A histidine lay in the floor of the binding site, with methionine, tryptophan and phenylalanine side chains around it and the first helix of a 77-residue minibinder laid across it. The target was an actinomycete protein containing a mycothiol-dependent maleylpyruvate isomerase metal-binding domain. All structures were computed, and each outcome came from comparing modelled interfaces rather than from measurement.

Target sequence: MTTLSDTDLYDATVAERTRMAGLLDGLTPEQWAADSLCAGWRIREVVAHLNMTDTQTFEEFGAAVAEAGGDVNVAVDRTARADAARFTDAELLAIQHARVASRWTPGPGATQGALAHEVIHGLDITIPLGLPGPAPEVLAATVTGSSAEGLGFFGVDLAGLRLAADDSDLVLGHGPQDVALPTLEIVLIATGRRPVPTPTVVG

Starting binder: MSEPSFGILMIMMMAGSVRAQAKEFLKEKKGKVDKEDIEELEELLKELEELVKENPPDPNAIFKIIMKLKKLLDKLK

A model of the two together, with the target as the first chain:
């Protein structure tokens, strides 16, 4: 289904948080310390960042942004590093389990962003560790719609490519060069986590 | 090596939340709340919707509008 209802998006968010909590149960200390796809963040920093909705109030986040000179990315980075330092890996894991049904997915029209936050940062964990990701339909749901449109959302230029998934309905870009890829690859490209393929020279 | 944006996903999630709350408030309370406050809410909502469509979006500008909307919604609750 290319468009999910708010109820379906919330259910998918709970399912992804639950799936991730189960994967994290099996991590070794070396895996918690491994580099994630977020440059400068280990797996534990990504988990800490995902947990922020339960470890930091909106007001505390606003204060952190103000202290960072109004720079959201600096504030998020500082908070993730601080939380990863002050919580043990076991505490981070416990918070992940406790928050699976959290209502940070507010009412109608907001639930795609919550799903995308969990799924895409989930890939920052699972890809480096060789762990399974979510189903193609869940991945596709994170990059469809207005918030994901405009290919520059993550600073990505598809450079004349039209990326069409071979395992879902996902299509990104305008062409004229068509490239068929798994949904996972398209999402990694669209979120700046893998390079845009080099266009084929037509001779 | 280009750095991924740490905050963009979280900011877009927050924007969606505040946008949805503002829209619900307008549907339920328009005509029941001071006209100036409704106009301010509508102006901030319009600005947020324009900012989230920018290519690339500016998470710092978006967060400033999120803060203003959240403060106004809290005042009006």
């Amino acid at each position: 289904m290319t468009t999910l209802s708010d109820t379906d998006l919330y259910d998918a968010t709970v399912a992804e948080r639950t799936r991730m909590a189960g994967l994290l149960d099996g991590l070794t200390p070396e895996q918690w310390a491994a580099d994630s796809l977020c440059a400068g963040w280990r797996i534990r920093e990504v988990v800490a960042h995902l947990n922020m909705t339960d470890t930091q109030t909106f007001e505390e986040f606003g204060a952190a942004v103000a202290e960072a000179g109004g720079d959201v990315n600096v504030a998020v980075d500082r908070t993730a590093r601080a939380d990863a330092a002050r919580f043990t890996d076991a505490e981070l894991l416990a918070i992940q389990h406790a928050r699976v049904a959290s209502r940070w997915t507010p009412g109608p029209g907001a639930t795609q962003g919550a799903l995308a936050h969990e799924v895409i940062h989930g890939l920052d964990i699972t890809i480096p560790l060789g762990l399974p990701g979510p189903a193609p339909e869940v991945l596709a749901a994170t990059v469809t719609g207005s918030s994901a449109e405009g290919l520059g959302f993550f600073g990505v230029d598809l450079a004349g490519l039209r990326l069409a998934a071979d395992d879902s309905d996902l299509v990104l870009g305008h062409g004229p060069q068509d490239v068929a890829l798994p949904t996972l690859e398209i999402v990694l490209i669209a979120t700046g986590r893998r390079p845009v393929p080099t266009p084929t020279v037509v001779g | 090596m280009s750095e991924p944006s740490f905050g963009i996903l979280m900011i877009m999630m927050m924007a969606g939340s505040v946008r949805a709350q503002a829209k619900e408030f307008l549907k339920e309370k328009k005509g029941k709340v001071d006209k100036e406050d409704i106009e301010e809410l509508e102006e901030l909502l319009k600005e947020l919707e324009e900012l989230v469509k920018e290519n690339p979006p500016d998470p710092n500008a978006i967060f400033k509008i999120i803060m203003k909307l959240k403060k106004l919604l809290d005042k009006l609750k």

The histidine was the target's His117. The binder approached this site with its N-terminal loop and first helix, while its third helix lay against the target's Phe58 and Val72. Each trial made one or two swaps in the binder and was compared with the parent sequence, the best design up to that point.

The first trial, L9A, shortened a first-helix leucine that touched the target's Ala116, His117, Ile120, His121 and Phe154. The binder was predicted to underperform the parent sequence, and the swap was dropped. Alanine reached only His117. A methyl group probably left empty much of the hollow that leucine had filled.

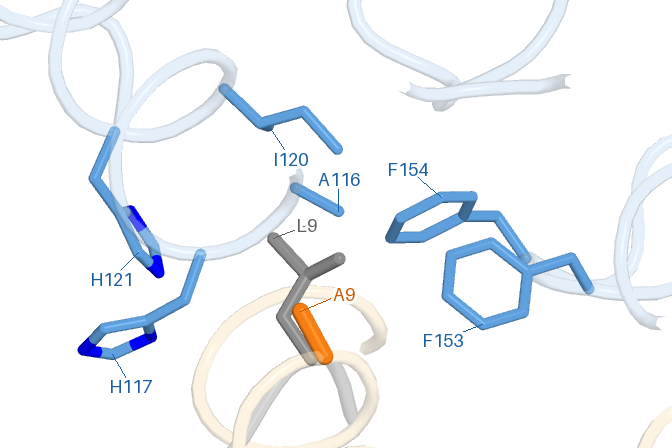
L9A beside the target's His117, Ile120, His121 and Phe154, with the old side chain gray, the new one orange and target residues blue. These views use one predicted model apiece and draw its polar contacts as dashes; the discussion ignores those that don't recur across predictions.

M10L altered the next residue, a methionine resting against the target's His49, Met52 and Phe61. It was a likely improvement and became part of the parent sequence. Leucine kept the same partners, and elsewhere the binder's Asn55 met the target's Gly152. Being similarly nonpolar but less flexible than methionine, leucine may have filled the pocket at a smaller cost in lost motion.

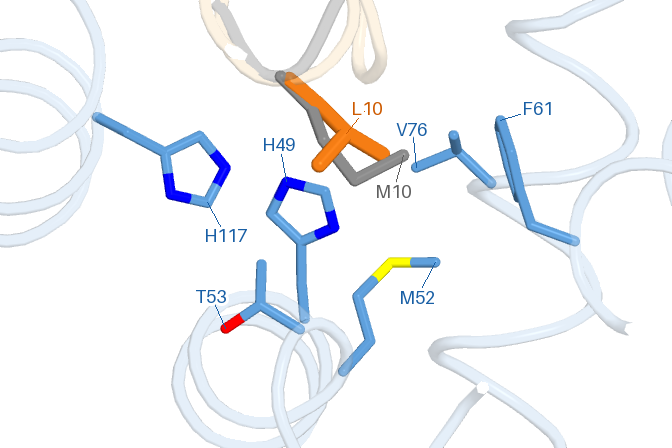
M10L among the target's His49, Met52, Phe61 and His117.

M12I+K70L replaced a first-helix methionine on the target's Phe153 and a third-helix lysine on its Phe58. The binder bearing the pair underperformed the parent sequence in the model and was set aside. Both new residues kept those partners, and the binder's Ser17 met the target's Pro106, but its Ile66 lost Phe58. The packing may have shifted unfavorably, though neither swap could be blamed individually.

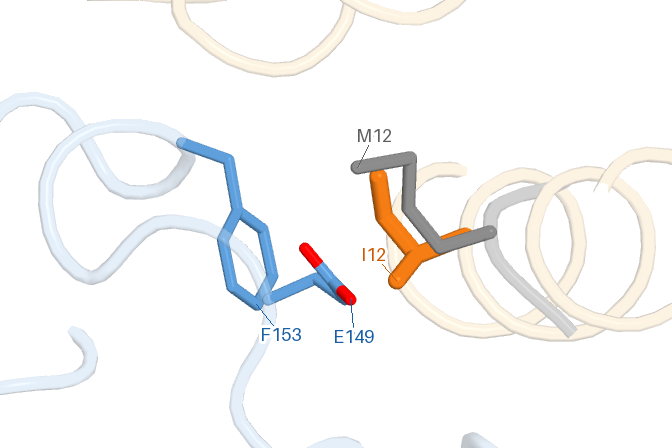
M12I near the target's Glu149 and Phe153.

Q21A+E54W changed a first-helix glutamine lying against the target's Pro106 and a loop glutamate that grazed its Gly152. The predicted hold on the target was looser, and neither swap was kept. Alanine only brushed Gly107, and tryptophan, for all its bulk, still just grazed Gly152. The binder's Lys70 reached Pro106 while its Phe63 lost Phe58, suggesting a poor exchange of contacts.

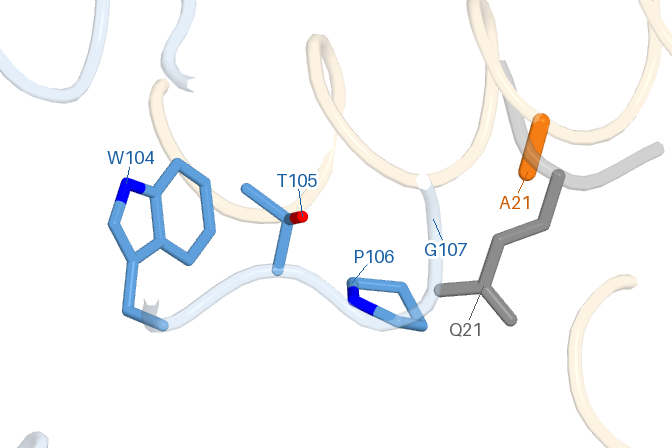
Q21A beside the target's loop from Trp104 to Gly107.

M14Y put an aromatic ring in place of a first-helix methionine that touched the target's Phe58, Phe61 and Trp104. When assessed, the binder was predicted to perform like the parent sequence, which was retained. Tyrosine kept both phenylalanines and traded Trp104 for Pro106, while the binder's Asn55 left Gly152. This aromatic patch apparently had room for a ring but no preference for it.

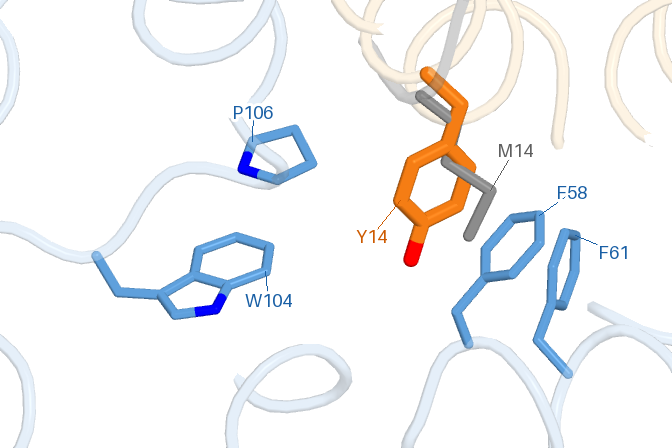
M14Y among the target's Phe58, Phe61, Trp104 and Pro106.

E3I replaced a glutamate in the N-terminal loop that had no lasting partner on the target. It was likely a wash and was not adopted. Isoleucine found no partner either, so its nonpolar surface presumably went unused. The binder's Ser5 lost its hydrogen bond to the target's Asn73 without evident cost.

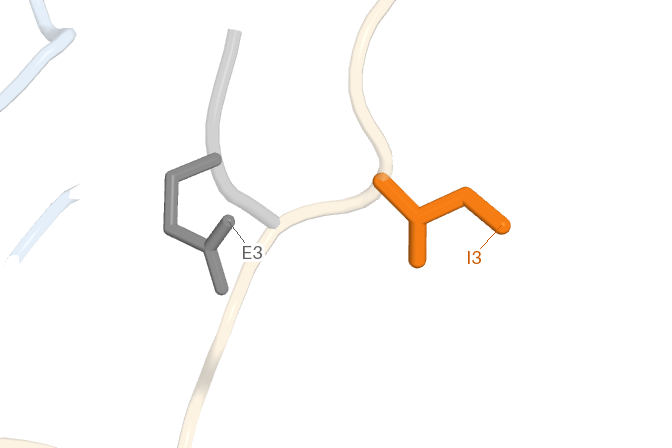
E3I, with the old binder laid onto the new pose and no target residue near enough to draw.

I11L+P57Q changed a first-helix isoleucine on the target's Phe61 and Val72, along with a loop proline on its Phe153. The binder bearing these swaps was computed to underperform the parent sequence and was discarded. Leucine touched Phe153 instead, and glutamine hydrogen-bonded to the backbone of Gly152 and Phe153. Other contacts appeared, including the binder's Val52 with Phe153, but its Met14 lost Trp104, Asn55 lost Gly152 and Phe63 lost Phe58. The binder seemed to have slid toward the Phe153 side, giving up more than the new bonds repaid.

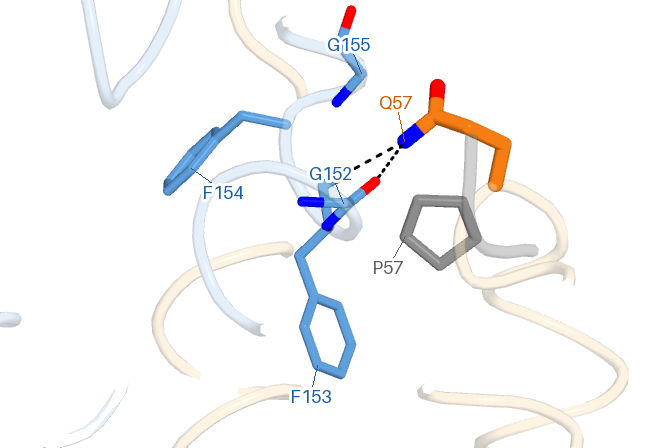
P57Q beside the target's Gly152, Phe153, Phe154 and Gly155, with the old binder laid onto the new pose.

E3K+A20I altered a loop glutamate and a first-helix alanine, neither of which touched the target consistently in the parent sequence. The modelled hold was neither tighter nor looser, so the parent sequence stood. Lysine remained unengaged, and isoleucine skimmed the target's Thr111. The binder's Ser17, Gln21 and Lys70 gained contacts with Pro106, but these were perhaps too peripheral to matter.

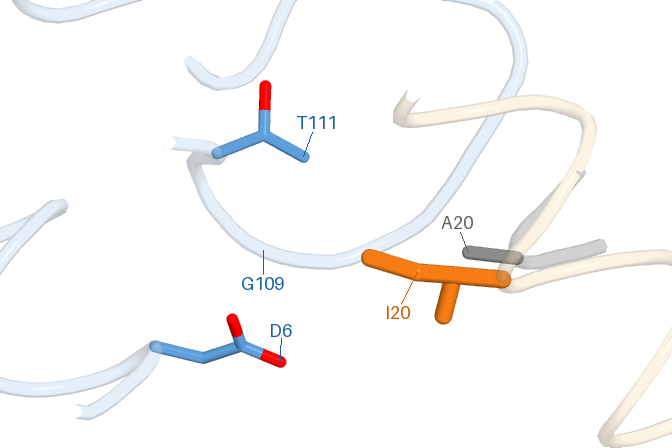
A20I near the target's Asp6, Gly109 and Thr111.

F6R exchanged a loop phenylalanine that lay against the target's Cys38, Trp41, Val76 and Asp77 and made a backbone hydrogen bond to Asn73. The binder was predicted to perform like the parent sequence, and phenylalanine stayed. Arginine preserved the contacts with Trp41 and Asn73 and hydrogen-bonded to the backbone of Ala39. That gain may have been offset by lost nonpolar packing and the like charge of the target's nearby Arg81.

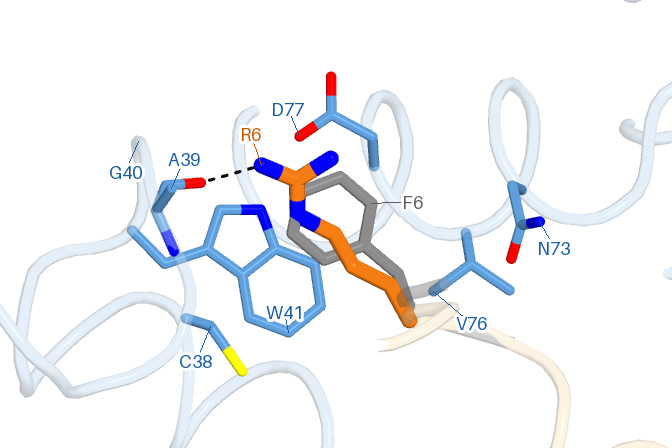
F6R among the target's Ala39, Trp41, Asn73, Val76 and Asp77.

S2T added a methyl group to a serine near the N-terminus that made no regular contact. The swap was probably a wash and was left behind. Threonine touched the target's Gly192 and hydrogen-bonded to its backbone, while the binder's Ile8 lost Phe153. A bond from a flexible tail, competing with water, was perhaps worth little.

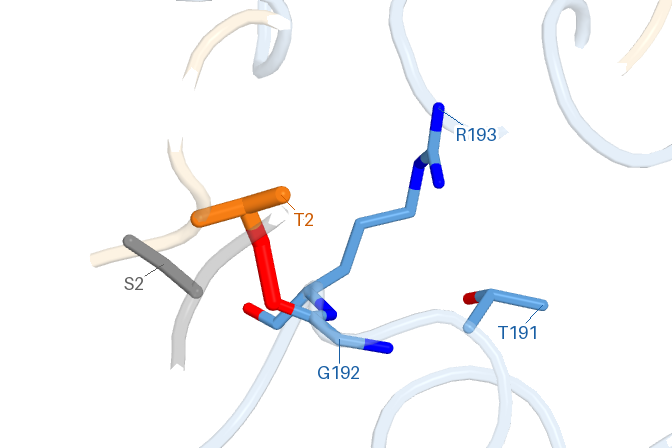
S2T beside the target's Thr191, Gly192 and Arg193.

S2Q+N60L changed the same free serine and a third-helix asparagine that hydrogen-bonded to the backbone of the target's Val72. The binder bearing both fell far below the parent sequence in the prediction and was rejected. It could not be placed reliably on the target, so no new contacts could be read. Leucine's side chain cannot form hydrogen bonds, which made it the natural suspect, though the pair did not isolate it.

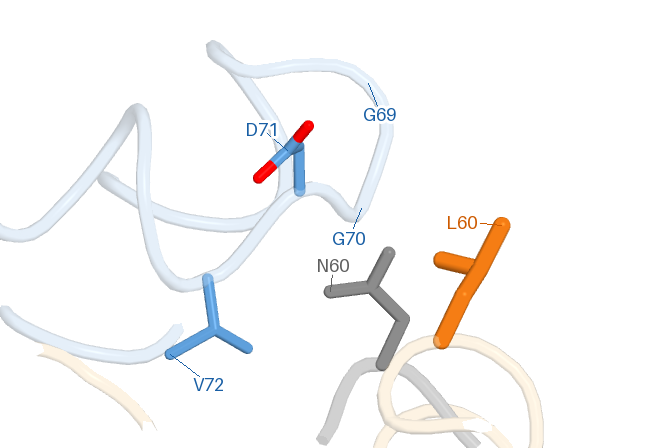
N60L near the target's Gly70, Asp71 and Val72, in an uncertain pose.

N60E changed that asparagine, the partner of the Val72 backbone, on its own. The predicted hold was far looser, and asparagine was retained. Glutamate lost the hydrogen bond and sat against the target's like-charged Asp71, while the binder's Phe63 lost Phe58. Both replacements at position 60 removed the side-chain amide, so its bond to the backbone was probably an anchor, with repulsion an added burden for glutamate.

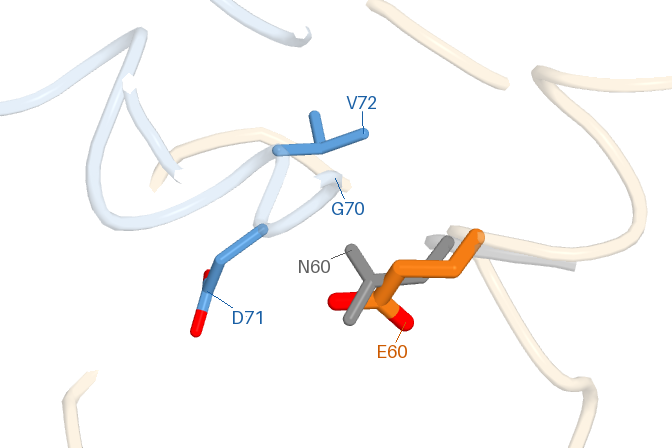
N60E beside the target's Gly70, Asp71 and Val72.

F6R+M67Q revisited the phenylalanine beside the target's Cys38, Trp41, Val76 and Asp77 and also replaced a third-helix methionine on its Phe58. The binder was predicted to outperform the parent sequence, and both swaps were carried forward. Arginine again met Ala39 and Trp41 and remained near Arg81, but now formed a salt bridge with Asp77. Glutamine kept Phe58, and the binder's Pro59 gained Val72. Since F6R alone had been neutral, the benefit presumably came from M67Q or from the combination, perhaps through a reseating that allowed the salt bridge.

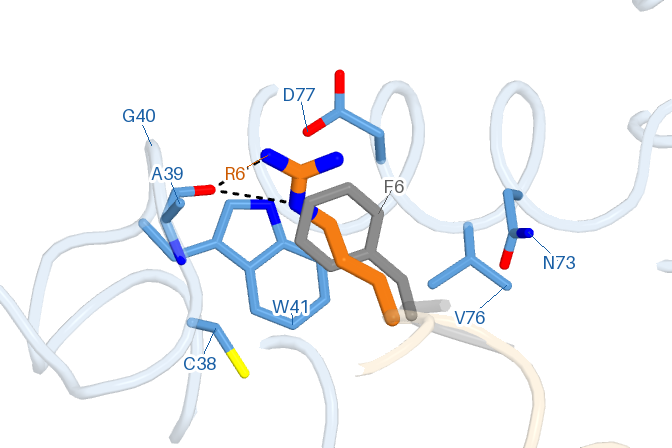
F6R, made together with M67Q, among the target's Ala39, Trp41, Asn73 and Asp77.

M1Q+M13E replaced the unengaged terminal methionine and a first-helix methionine touching the target's Trp104, Gly113, Ala114 and His117. The pair was likely a wash and was not kept. Glutamine brushed the target near Gly192. Glutamate lost Trp104, kept Gly113 and Ala114, and hydrogen-bonded to His117, a polar partner that may have paid for bringing a charge into the interface.

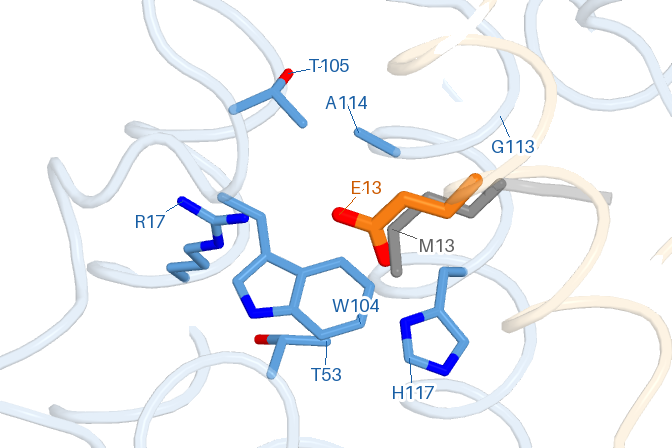
M13E among the target's Trp104, Gly113, Ala114 and His117.

S17E lengthened a first-helix serine that rested on the target's Pro106. In the model, the binder bearing it performed like the parent sequence, so serine remained. Glutamate hydrogen-bonded to the target's Thr105 and Thr111, including the latter's backbone. These bonds may only have replaced those its carboxylate would have made with water.

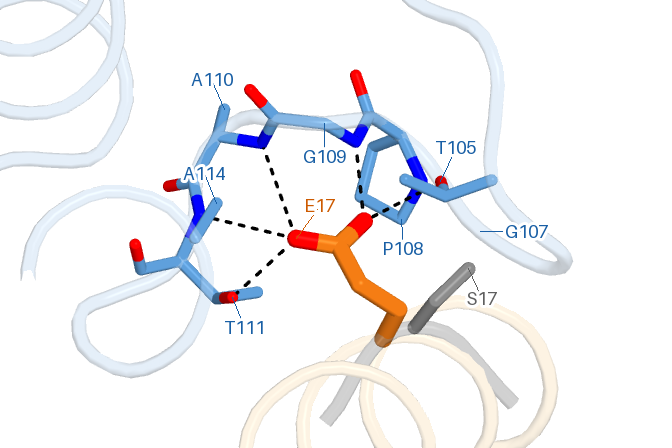
S17E beside the target's Thr105, Pro108 and Thr111.

E3I+N55L changed two loop residues, a glutamate now grazing the target's Ala39 and an asparagine on its Gly152. The computed hold was neither tighter nor looser, and the parent sequence was unchanged. Isoleucine still only grazed Ala39, while leucine touched Gly152 and Gly155. Glycines lack side chains and probably offered leucine too shallow a surface.

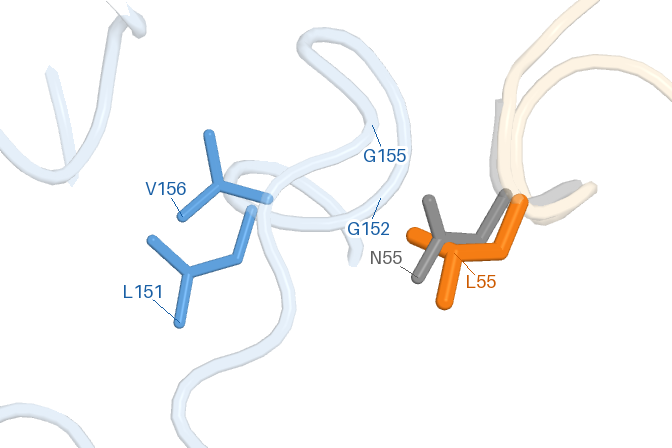
N55L beside the target's Leu151, Gly152, Gly155 and Val156.

S2N+M12Y altered the free N-terminal serine and the methionine on the target's Phe153. The binder was expected to perform like the parent sequence, and the swaps were not taken up. Asparagine found no partner, tyrosine lay against the target's Leu151 instead of Phe153, and the binder's Lys70 formed a salt bridge with the target's Glu59. One nonpolar contact seemed to have stood in for another, with no visible benefit from the bridge.

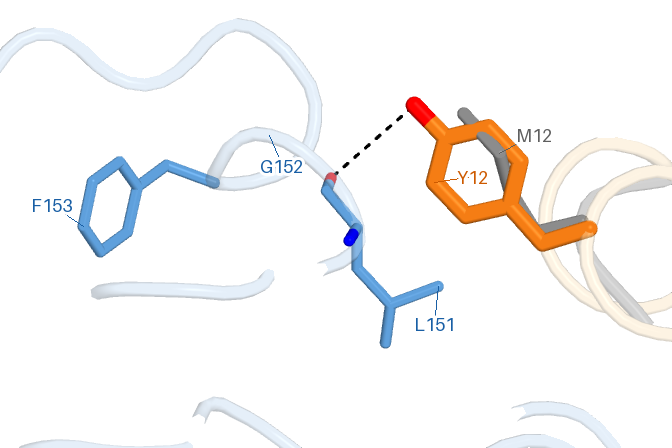
M12Y near the target's Leu151, Gly152 and Phe153.

R6S+F63Y replaced the arginine engaging the target's Ala39, Trp41 and Asp77, and a third-helix phenylalanine set against its Phe58, Phe61, Gly62, Val65 and Val72. The pair was a likely setback and was dropped. Serine kept only Trp41, and tyrosine lost Gly62. The binder's Pro59 also left Val72, and its Gln67 left Phe58. The loss of arginine's polar bonds, an ill-fitting tyrosine hydroxyl, or both could have been responsible.

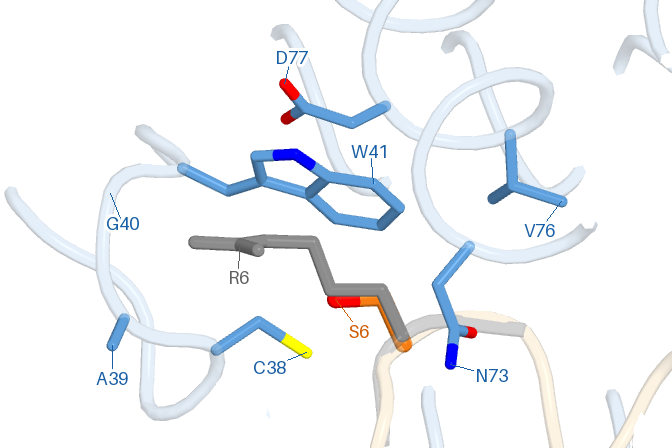
R6S among the target's Ala39, Trp41, Asn73 and Asp77.

The best design overall carried F6R+M10L+M67Q. It was predicted to outperform the starting binder, and its interface was modelled with confidence.

Final binder: MSEPSRGILLIMMMAGSVRAQAKEFLKEKKGKVDKEDIEELEELLKELEELVKENPPDPNAIFKIIQKLKKLLDKLK

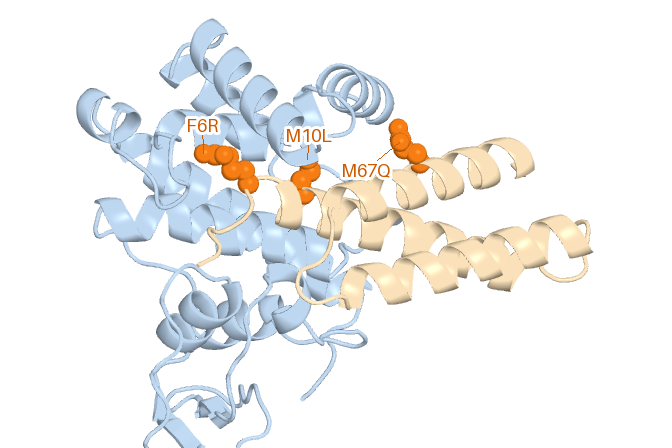
The final complex, with the target pale blue, the binder pale orange and the side chains that differ from the start as orange spheres.

Taken together, the predictions favored a nonpolar first helix anchored by two leucines. Position 9 needed more bulk than alanine to span the target's His117, Ile120, His121 and Phe154, and position 10 preferred leucine to methionine beside His49, Met52 and Phe61. On the third helix, they favored asparagine at 60 for its hydrogen bond to the Val72 backbone. Arginine at 6, facing Asp77, was favored when accompanied by glutamine at 67. Ile11 and Phe63 were best left in place, though each was changed only as part of a pair. Position 14 accepted tyrosine, and within pairs 12 accepted tyrosine and 13 glutamate.

The models argued against shrinking Leu9, removing the amide at 60 or placing an acid there beside the target's Asp71. Every design in which a third-helix residue was seen to lose the target's Phe58 was also predicted to do worse. Extra contacts from the N-terminal tail or along the rim brought no predicted gain, and the favored binder kept its first helix seated over His117 and its third helix against Phe58 and Val72.